# Designing a nanobody against a DUF4382 domain-containing protein from Gemmatimonadota: a design review

The target is a DUF4382 domain-containing protein from a Gemmatimonadota bacterium; the sequence shown may be one domain of it. The binder is a nanobody. Residues are numbered sequentially along each chain as shown, not by an antibody scheme.

Target sequence: MTVGLAALVAAACPYDRLLTSNGGLAISGGGGGSGPDALFFLVQPNDATAGNIITPAIQVEVLDSLRRPDTAYVNAITMSFAVNNVGARLSGTLSVVPVNGIASFGDLVVDKSASGFILRADGPGALTKTSTPFTIFAP

Starting nanobody: QVQLQESGGGLVQPGGSLRLSCAASGSISSIDLMGWYRQAPGKQRELVAAILSDGTTFYADSVKGRFTISRDNAKNTVYLQMNSLKPEDTAVYYCTAKRDGDPDLYWGQGTQVTVSS

Structure prediction before any mutation:
Amino acid sequence: MTVGLAALVAAACPYDRLLTSNGGLAISGGGGGSGPDALFFLVQPNDATAGNIITPAIQVEVLDSLRRPDTAYVNAITMSFAVNNVGARLSGTLSVVPVNGIASFGDLVVDKSASGFILRADGPGALTKTSTPFTIFAP
Amino acid sequence: QVQLQESGGGLVQPGGSLRLSCAASGSISSIDLMGWYRQAPGKQRELVAAILSDGTTFYADSVKGRFTISRDNAKNTVYLQMNSLKPEDTAVYYCTAKRDGDPDLYWGQGTQVTVSS
Repeated sequence: MTVGLAALVAAACPYDRLLTSNGGLAISGGGGGSGPDALFFLVQPNDATAGNIITPAIQVEVLDSLRRPDTAYVNAITMSFAVNNVGARLSGTLSVVPVNGIASFGDLVVDKSASGFILRADGPGALTKTSTPFTIFAP
Repeated sequence: QVQLQESGGGLVQPGGSLRLSCAASGSISSIDLMGWYRQAPGKQRELVAAILSDGTTFYADSVKGRFTISRDNAKNTVYLQMNSLKPEDTAVYYCTAKRDGDPDLYWGQGTQVTVSS
């Protein structure tokens, strides 16, 4: 935490980025460290039946570069397939704005059965993360 | 860009064993997931096994207890030890890898495994 930004950053103080000084420098995005945020699956996709909601809700946490929850993250986290060998459709609410750094996906459905689906989570300013593999059974 | 090279496939009798290897090269510093999928003629590609960089493993039900996935992070190589092979295991086996922060999933060209008496 340098005050060097009167040339560089403009202000310093303990914990002053949001509770911090706004003296000429606004720091937005990311958490308290340097580097991009990370994503982490707190709840992985469970096996489910085609056409049924995947339960329990999949949860993705946004972490700052110091691996602390980034509760100031305001962008939506988007869910999509990383692996989809059968051309299945992922439906439900695919973009979720985190609450207290956690995006919860409670209504996702896959319409075709296969083993080895993998999801991915994306968000602006955060590194992409893939889920563990899961199976969708035939109804 | 990640390149994957499989080896170790071949012809084996039922009850036999094979060990597949897949070496990753290129931009490999952040590979998190490595794994094996297989595809038999006329069938969809299916998961066999996967392993994360922290050692967490996942297996298809059809191979649990018979197949073991492992990885050597220093060599960026994943292995599939296949024991008690059955004719149903006959397929082309594909290595895959996923880097954190990269939207692309990488695939090898595949290696044939044939289990036949």

The structures and outcomes below are all computed, not measured: they are what a structure prediction model expects, and real binding may differ.

The site on the target combines strand residues (Ala82, Val83, Ser115, Gly116, Ile118, Arg120, Asp122) with loop residues (Asn85, Val86 and Leu127 to Pro133). It offers greasy surface, exposed backbone, and charge from Arg120, Lys129 and Asp122.

In the starting design, the binder's framework covered one side. Tyr37 lay against target Val83 and hydrogen-bonded to the backbone of Gly116, Gln44 touched Val86, Arg45 met Asn85, and Leu47 sat by Ser115, Gly116 and Pro133. Binder Phe58 covered target Thr132 and Pro133. In CDR3, Lys98 touched Thr130, Asp100 formed a salt bridge with Lys129, the backbones of Gly101 and Thr128 were hydrogen-bonded, and the backbone of Pro103 bonded to Arg120. Leu105 and Trp107 rested on Val83.

## 1. K98H, G101A and P103S

Three CDR3 replacements were made together. In the template, Lys98 touched target Thr130, Gly101 shared a backbone hydrogen bond with Thr128, and the backbone of Pro103 bonded to Arg120.

The result was a poorer predicted binder, and the template stayed as it was. The model could not place the variant reliably, so no new contacts can be read, and the fault cannot be assigned to any one replacement.

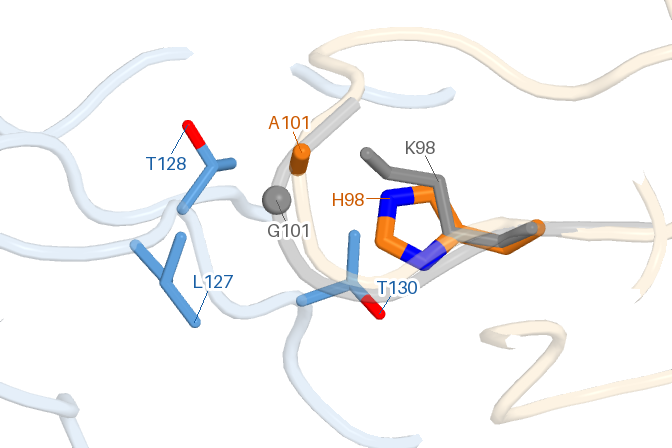
K98H and G101A, with the variant laid onto the earlier pose: old side chains gray, new ones orange, and target Leu127, Thr128 and Thr130 blue. These views use one predicted model apiece and draw its polar contacts as dashes; a bond that most other predictions lack is treated as absent in the text.

## 2. L33F, F58S and D100E

These replacements spanned all three CDRs. Leu33 made only marginal contact with target Ile118 and Ser131, Phe58 covered Thr132 and Pro133, and Asp100 paired with Lys129.

By the model, this variant was less likely to bind than the template, which was kept. Its placement was again unreliable. D100E preserved the negative charge but lengthened the side chain; whether that mattered cannot be separated from the other two changes.

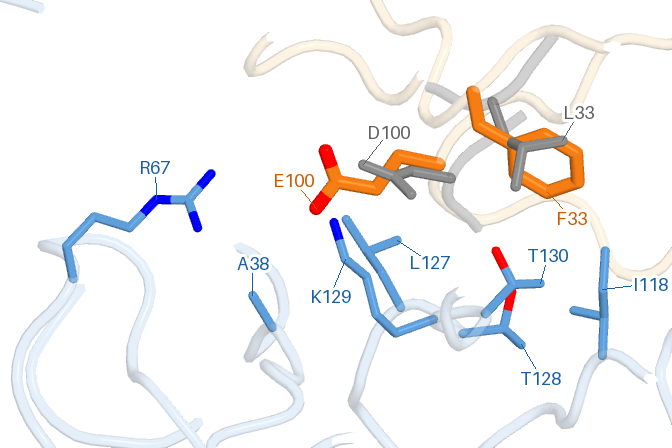
L33F and D100E, drawn with target Ala38, Arg67, Ile118, Leu127, Thr128, Lys129 and Thr130.

## 3. L52H, K98H and P103S

Here a CDR2 replacement joined two in CDR3. Leu52 only grazed target Thr132, Lys98 touched Thr130, and the backbone of Pro103 bonded to Arg120.

This was a far better predicted binder, and all three replacements entered the template. His98 both touched Thr130 and hydrogen-bonded to it, while Ser103 kept the backbone bond to Arg120. His52 still only grazed Thr132. Elsewhere, binder Asp104 gained a salt bridge with Arg120. The added polar and charged contacts probably helped, though the credit cannot be divided.

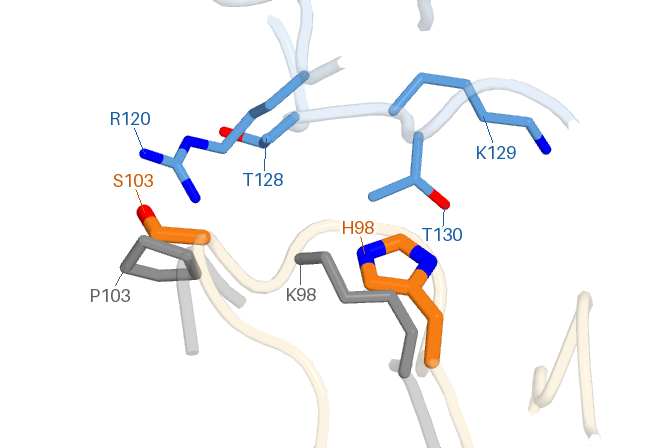
K98H and P103S, drawn with target Arg120, Thr128, Lys129 and Thr130.

## 4. G101Y

Gly101, in CDR3, lay where the binder's backbone ran close to the target and hydrogen-bonded to the backbone of Thr128. The replacement put a large aromatic side chain there.

The variant was a far poorer predicted binder, so Gly101 stayed. No dependable placement emerged. As this was the only change, the likely reason is that tyrosine's bulk did not fit so close to the target.

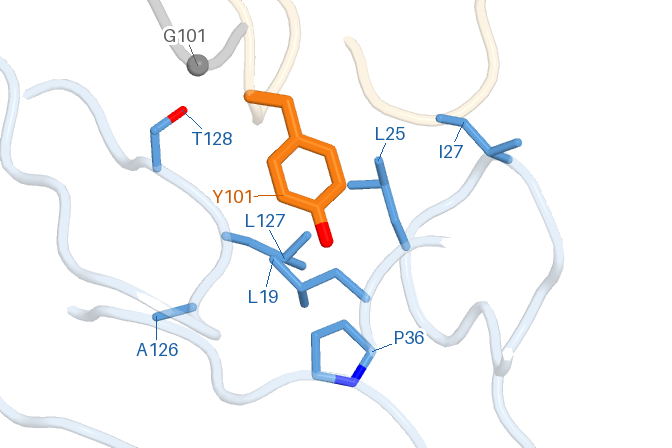
G101Y, drawn with target Leu19, Leu25, Ile27, Pro36, Ala126, Leu127 and Thr128.

## 5. S30N

Ser30, in CDR1, had no lasting contact with the target. The replacement kept the position polar and made the side chain larger.

By the model, the variant was more likely to bind, and Asn30 joined the template. Yet Asn30 made no lasting contact either, so the interface does not explain the gain.

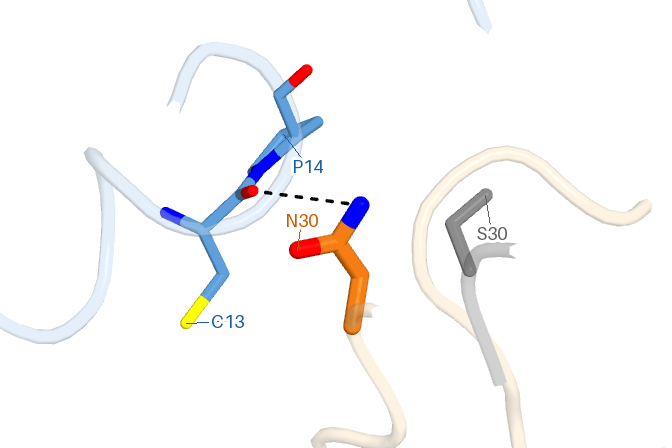
S30N, drawn with target Cys13 and Pro14.

## 6. N30S, L33H and D100E

This step restored serine at position 30 and changed two contact residues. Asn30 had no steady contact, Leu33 rested on target Pro133, and Asp100 both touched Lys129 and formed a salt bridge with it.

The combination was a far poorer predicted binder, and the template was unchanged. The model found no reliable placement. Swapping a greasy leucine for the more polar histidine may have hurt, but the step does not isolate it.

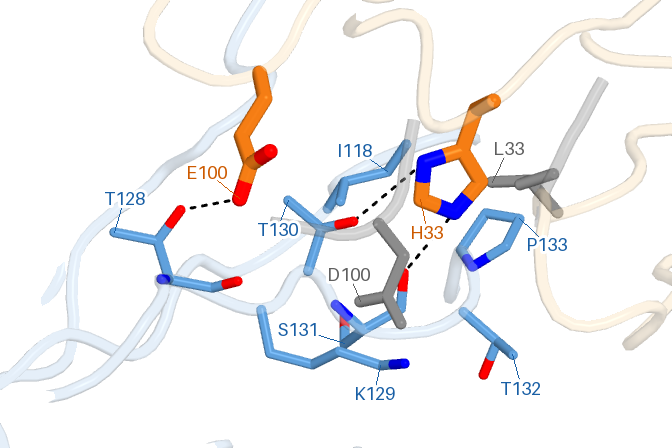
L33H and D100E, drawn with target Ile118, Thr128, Lys129, Thr130, Ser131, Thr132 and Pro133.

## 7. F58T, D102W and L105Y

Phe58 covered target Thr132 and Pro133, Asp102 had slight contact with Thr128, and Leu105 rested on Val83. The replacements made position 58 smaller and placed aromatic rings at 102 and 105.

The model rated this variant far less likely to bind, and none of it was carried forward. With no trustworthy placement, the contacts cannot show which change did the damage.

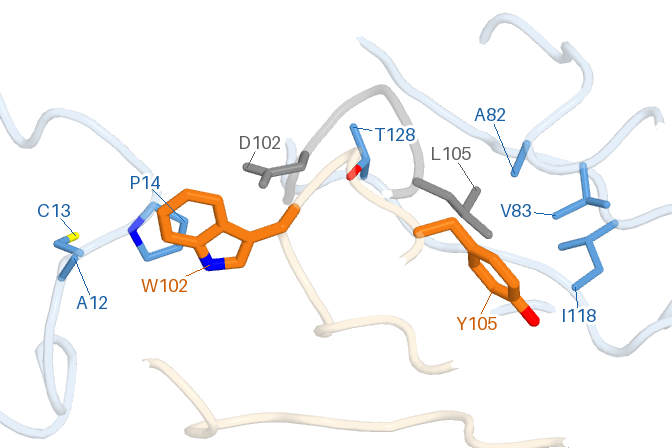
D102W and L105Y, drawn with target Ala12, Cys13, Pro14, Ala82, Val83, Ile118 and Thr128.

## 8. G101A

The backbone of Gly101 was still hydrogen-bonded to that of target Thr128. This replacement added just one methyl group.

It gave a poorer predicted binder, and glycine was retained. Ala101 merely brushed Leu127 and Thr128. The backbone of Asp102 picked up a bond to Thr128 and Leu105 touched Ala82, but Leu33 lost Pro133, Leu47 lost Ser115, and Asp100 no longer lay against Lys129. Even a small side chain seems to have disturbed the close backbone contact in this template.

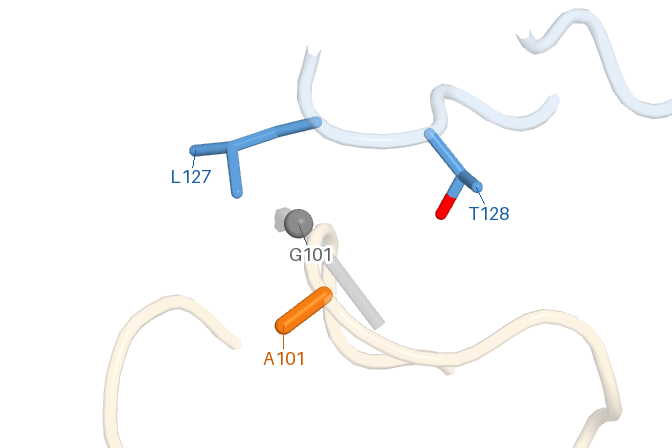
G101A, drawn with target Leu127 and Thr128.

## 9. R99N

Arg99, in CDR3, had no steady contact with the target. The replacement exchanged a long, positively charged side chain for a shorter, neutral one.

The variant was a better predicted binder, and Asn99 entered the template. It made no steady contact itself, though binder Trp107 now rested on Val83. Losing a positive charge may suit a site that contains Arg120 and Lys129, but the contacts do not demonstrate it.

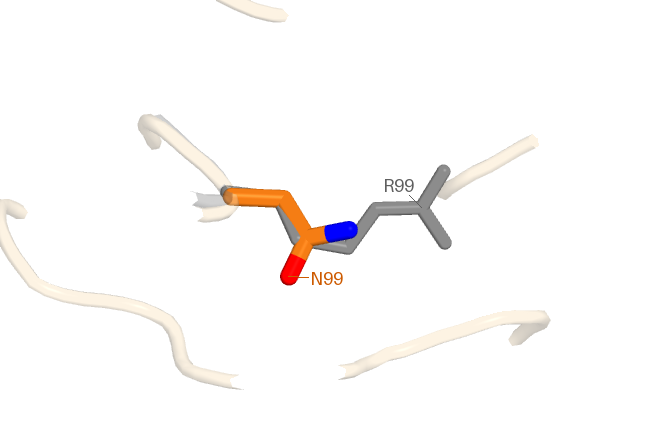
R99N, with no target residue close enough to be drawn.

## 10. D100G

Asp100 touched target Lys129 and formed a salt bridge with it. Glycine removed both the side chain and its charge.

This was a far poorer predicted binder, so Asp100 remained. The binder shifted on the target, and Gly100 only skimmed Thr128. Asp32 gained hydrogen bonds to Thr130, and Leu33 moved from Pro133 to Ile118, but Arg45 lost its hydrogen bonds to Asn85. Loss of the charge pair with Lys129 is a plausible cause.

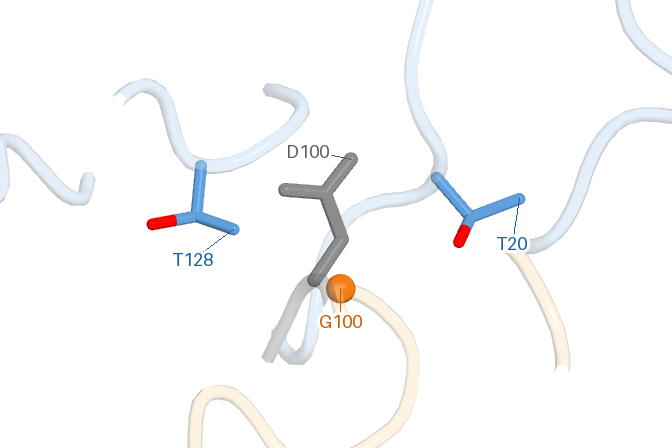
D100G, with the old binder laid onto the new pose and target Thr20 and Thr128 drawn.

## 11. F58S, D100G and G101A

Phe58 covered target Thr132 and Pro133, Asp100 held Lys129 through a salt bridge, and Gly101 shared its backbone bond with Thr128. All three were replaced at once.

The combination was a better predicted binder, and all three replacements were carried forward. Gly100 now made the backbone hydrogen bonds to Thr128, while Ala101 just grazed Leu127. Ser58 kept contact with Pro133. Asn30 reached Leu127, and Asp32 touched Lys129 and bonded to the backbone of Thr130, although its salt bridge with Lys129 was lost. The backbone contact apparently passed from position 101 to 100, which may be why these changes were tolerated together; F58S was never tested alone.

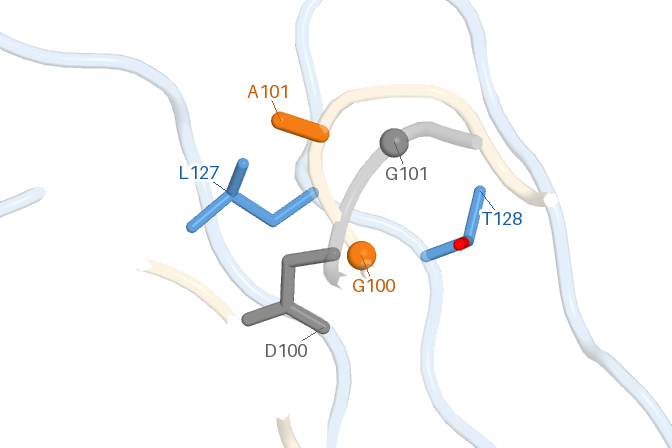
D100G and G101A, with the old binder laid onto the new pose and target Leu127 and Thr128 drawn.

## 12. L105V

Leu105 rested on target Val83. Valine is also greasy, but smaller.

The variant was a poorer predicted binder, and leucine was kept. Val105 touched Ala82 instead of Val83. His98 gained a hydrogen bond to Thr128, and the backbone of Ser103 gained one to Arg120, yet these did not make up the difference. The shorter side chain probably filled the greasy contact less well.

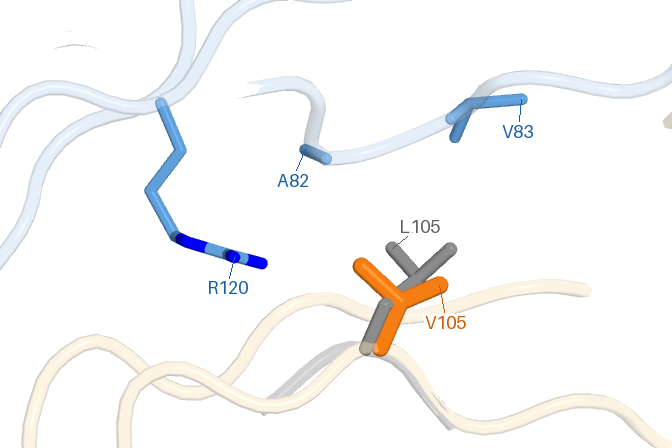
L105V, drawn with target Ala82, Val83 and Arg120.

## 13. S103G

Ser103 hydrogen-bonded to target Arg120 and Asp122 and lay against Thr128. Glycine removed its side chain.

The model separated the two hardly at all: the variant was about as good a predicted binder, and the template kept Ser103. Gly103 bonded to Arg120 through its backbone, while Ala50 lost its contact with Pro133. The backbone bond may have offset the lost side-chain contacts.

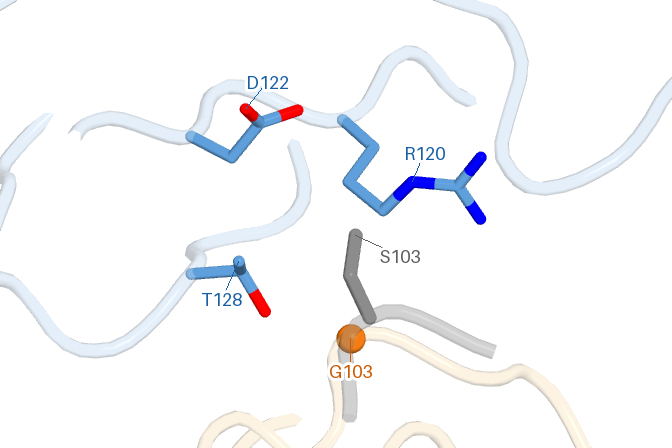
S103G, drawn with target Arg120, Asp122 and Thr128.

## 14. L33Q

Leu33 now rested on target Ile118 and Thr130. Glutamine is similar in length but polar.

This was a far poorer predicted binder, and Leu33 stayed. The model gave no dependable placement. Since nothing else changed, a likely reason is that a polar side chain suits the greasy contact with Ile118 badly.

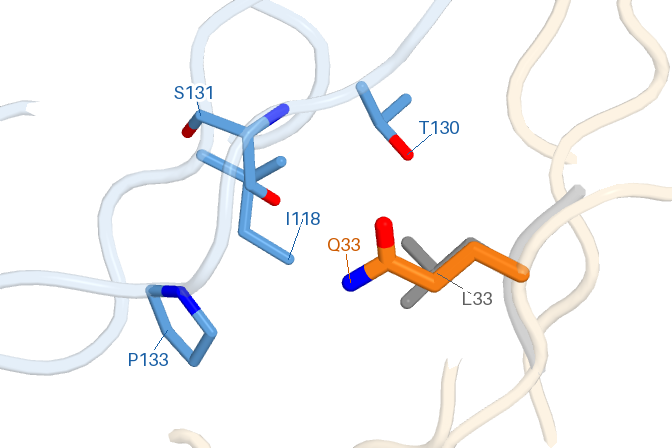
L33Q, with the variant laid onto the earlier pose and target Ile118, Thr130, Ser131 and Pro133 drawn.

## 15. H98E

His98 touched target Arg120, Thr128 and Thr130. Glutamate placed a negative charge beside Arg120.

By the model, the variant was far less likely to bind, and His98 was retained. Glu98 did form a salt bridge with Arg120, and Asp32 and Asp54 formed others with Lys129. His52 also touched Thr130. Against this, Gly100 lost a backbone hydrogen bond with Thr128, Arg45 lost its backbone bond to Asn85, and Ala50 lost Pro133. The new charge pairs evidently did not compensate, though the contacts do not fully explain so large a drop.

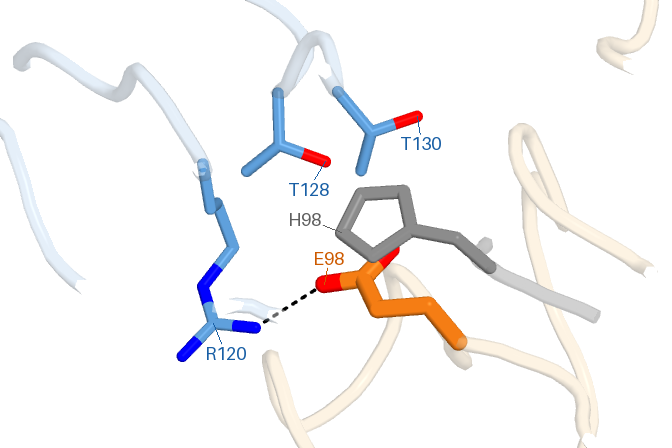
H98E, drawn with target Arg120, Thr128 and Thr130.

## 16. S58Y, H98K and A101G

Ser58 touched target Pro133, His98 met Arg120, Thr128 and Thr130, and Ala101 only grazed Leu127. Positions 98 and 101 went back to their starting residues, while 58 received a large aromatic one.

The result was a far poorer predicted binder, and the template did not change. No reliable placement was found, so the loss belongs to the combination.

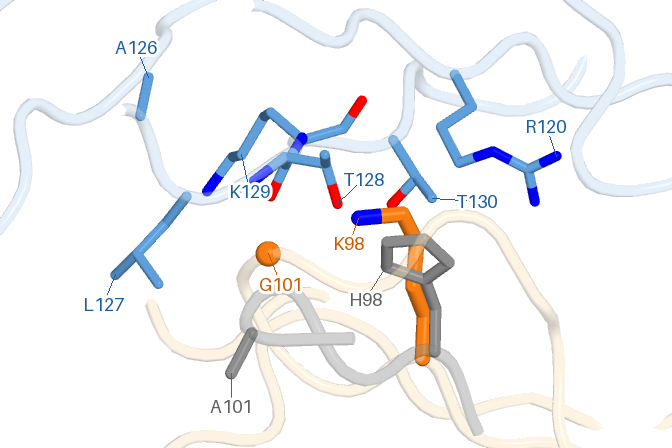
H98K and A101G, with the variant laid onto the earlier pose and target Arg120, Ala126, Leu127, Thr128, Lys129 and Thr130 drawn.

## 17. N30H, S53Y and S103Y

Asn30 rested on target Leu127, Ser53 grazed Lys129, and Ser103 bonded to Arg120 and Asp122 while touching Thr128. The replacements brought in three larger side chains.

The model rated the variant far less likely to bind, and the template stood. The binder shifted: His30 only brushed Leu18, Tyr53 had no steady contact, and His52 lost its bond to the backbone of Ser131. Tyr103 still touched Asp122 and Thr128, with a backbone bond to Arg120. Added bulk may have forced the shift, but no single replacement can be blamed.

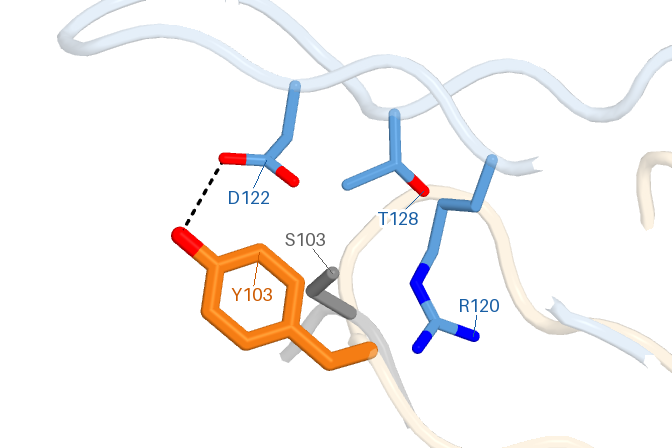
S103Y, drawn with target Arg120, Asp122 and Thr128.

## The best design and what this target wants

The best design was the template after step 11, carrying S30N, L52H, F58S, K98H, R99N, D100G, G101A and P103S. It was a far better predicted binder than the starting nanobody.

Best nanobody: QVQLQESGGGLVQPGGSLRLSCAASGSISNIDLMGWYRQAPGKQRELVAAIHSDGTTSYADSVKGRFTISRDNAKNTVYLQMNSLKPEDTAVYYCTAHNGADSDLYWGQGTQVTVSS

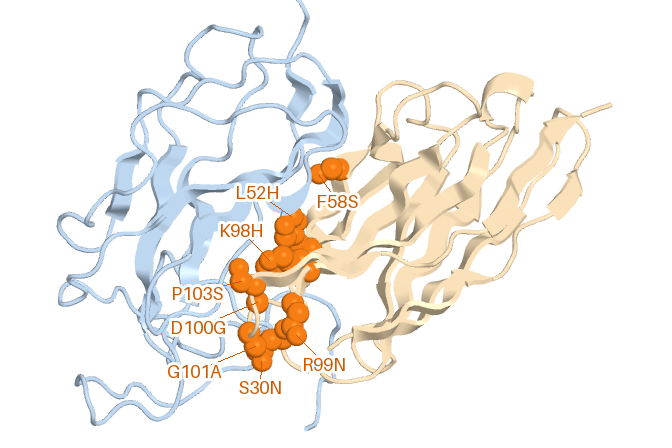
The whole complex, target pale blue and binder pale orange, with side chains that differ from the start shown as orange spheres.

The predictions favor greasy side chains at two binder positions. Leu33 lies against target Ile118 and Thr130, and glutamine there was heavily penalized on its own. Leu105 rests on Val83, and even valine was worse. Phenylalanine and histidine at 33, and tyrosine at 105, appeared only in losing combinations.

CDR3 needs a close backbone contact with target Thr128. Tyrosine at 101 was strongly disfavored. Alanine at 101 and glycine at 100 each lost alone but won together alongside F58S, so these positions are best considered jointly.

Near Arg120 and Thr130, histidine at 98 is favored over glutamate, despite glutamate's salt bridge; its advantage over lysine was seen only in combinations. At 103, serine and glycine were nearly equal, and tyrosine lost only in company. A small residue is therefore the safer choice.

Other lessons are looser. Asn30 and Asn99 each helped without direct contact when introduced. His52 bonds to Thr130 and the backbone of Ser131 in the best design, and Ser58 touches Pro133, but both arrived in groups. Binder Asp32, Tyr37, Arg45 and Leu47 also hold the modelled interface and were never varied, so keeping them is prudent rather than proven. Above all, the predictions warn against bulk where the backbones meet, polar groups against Ile118, and trusting a new salt bridge to repay lost contacts elsewhere.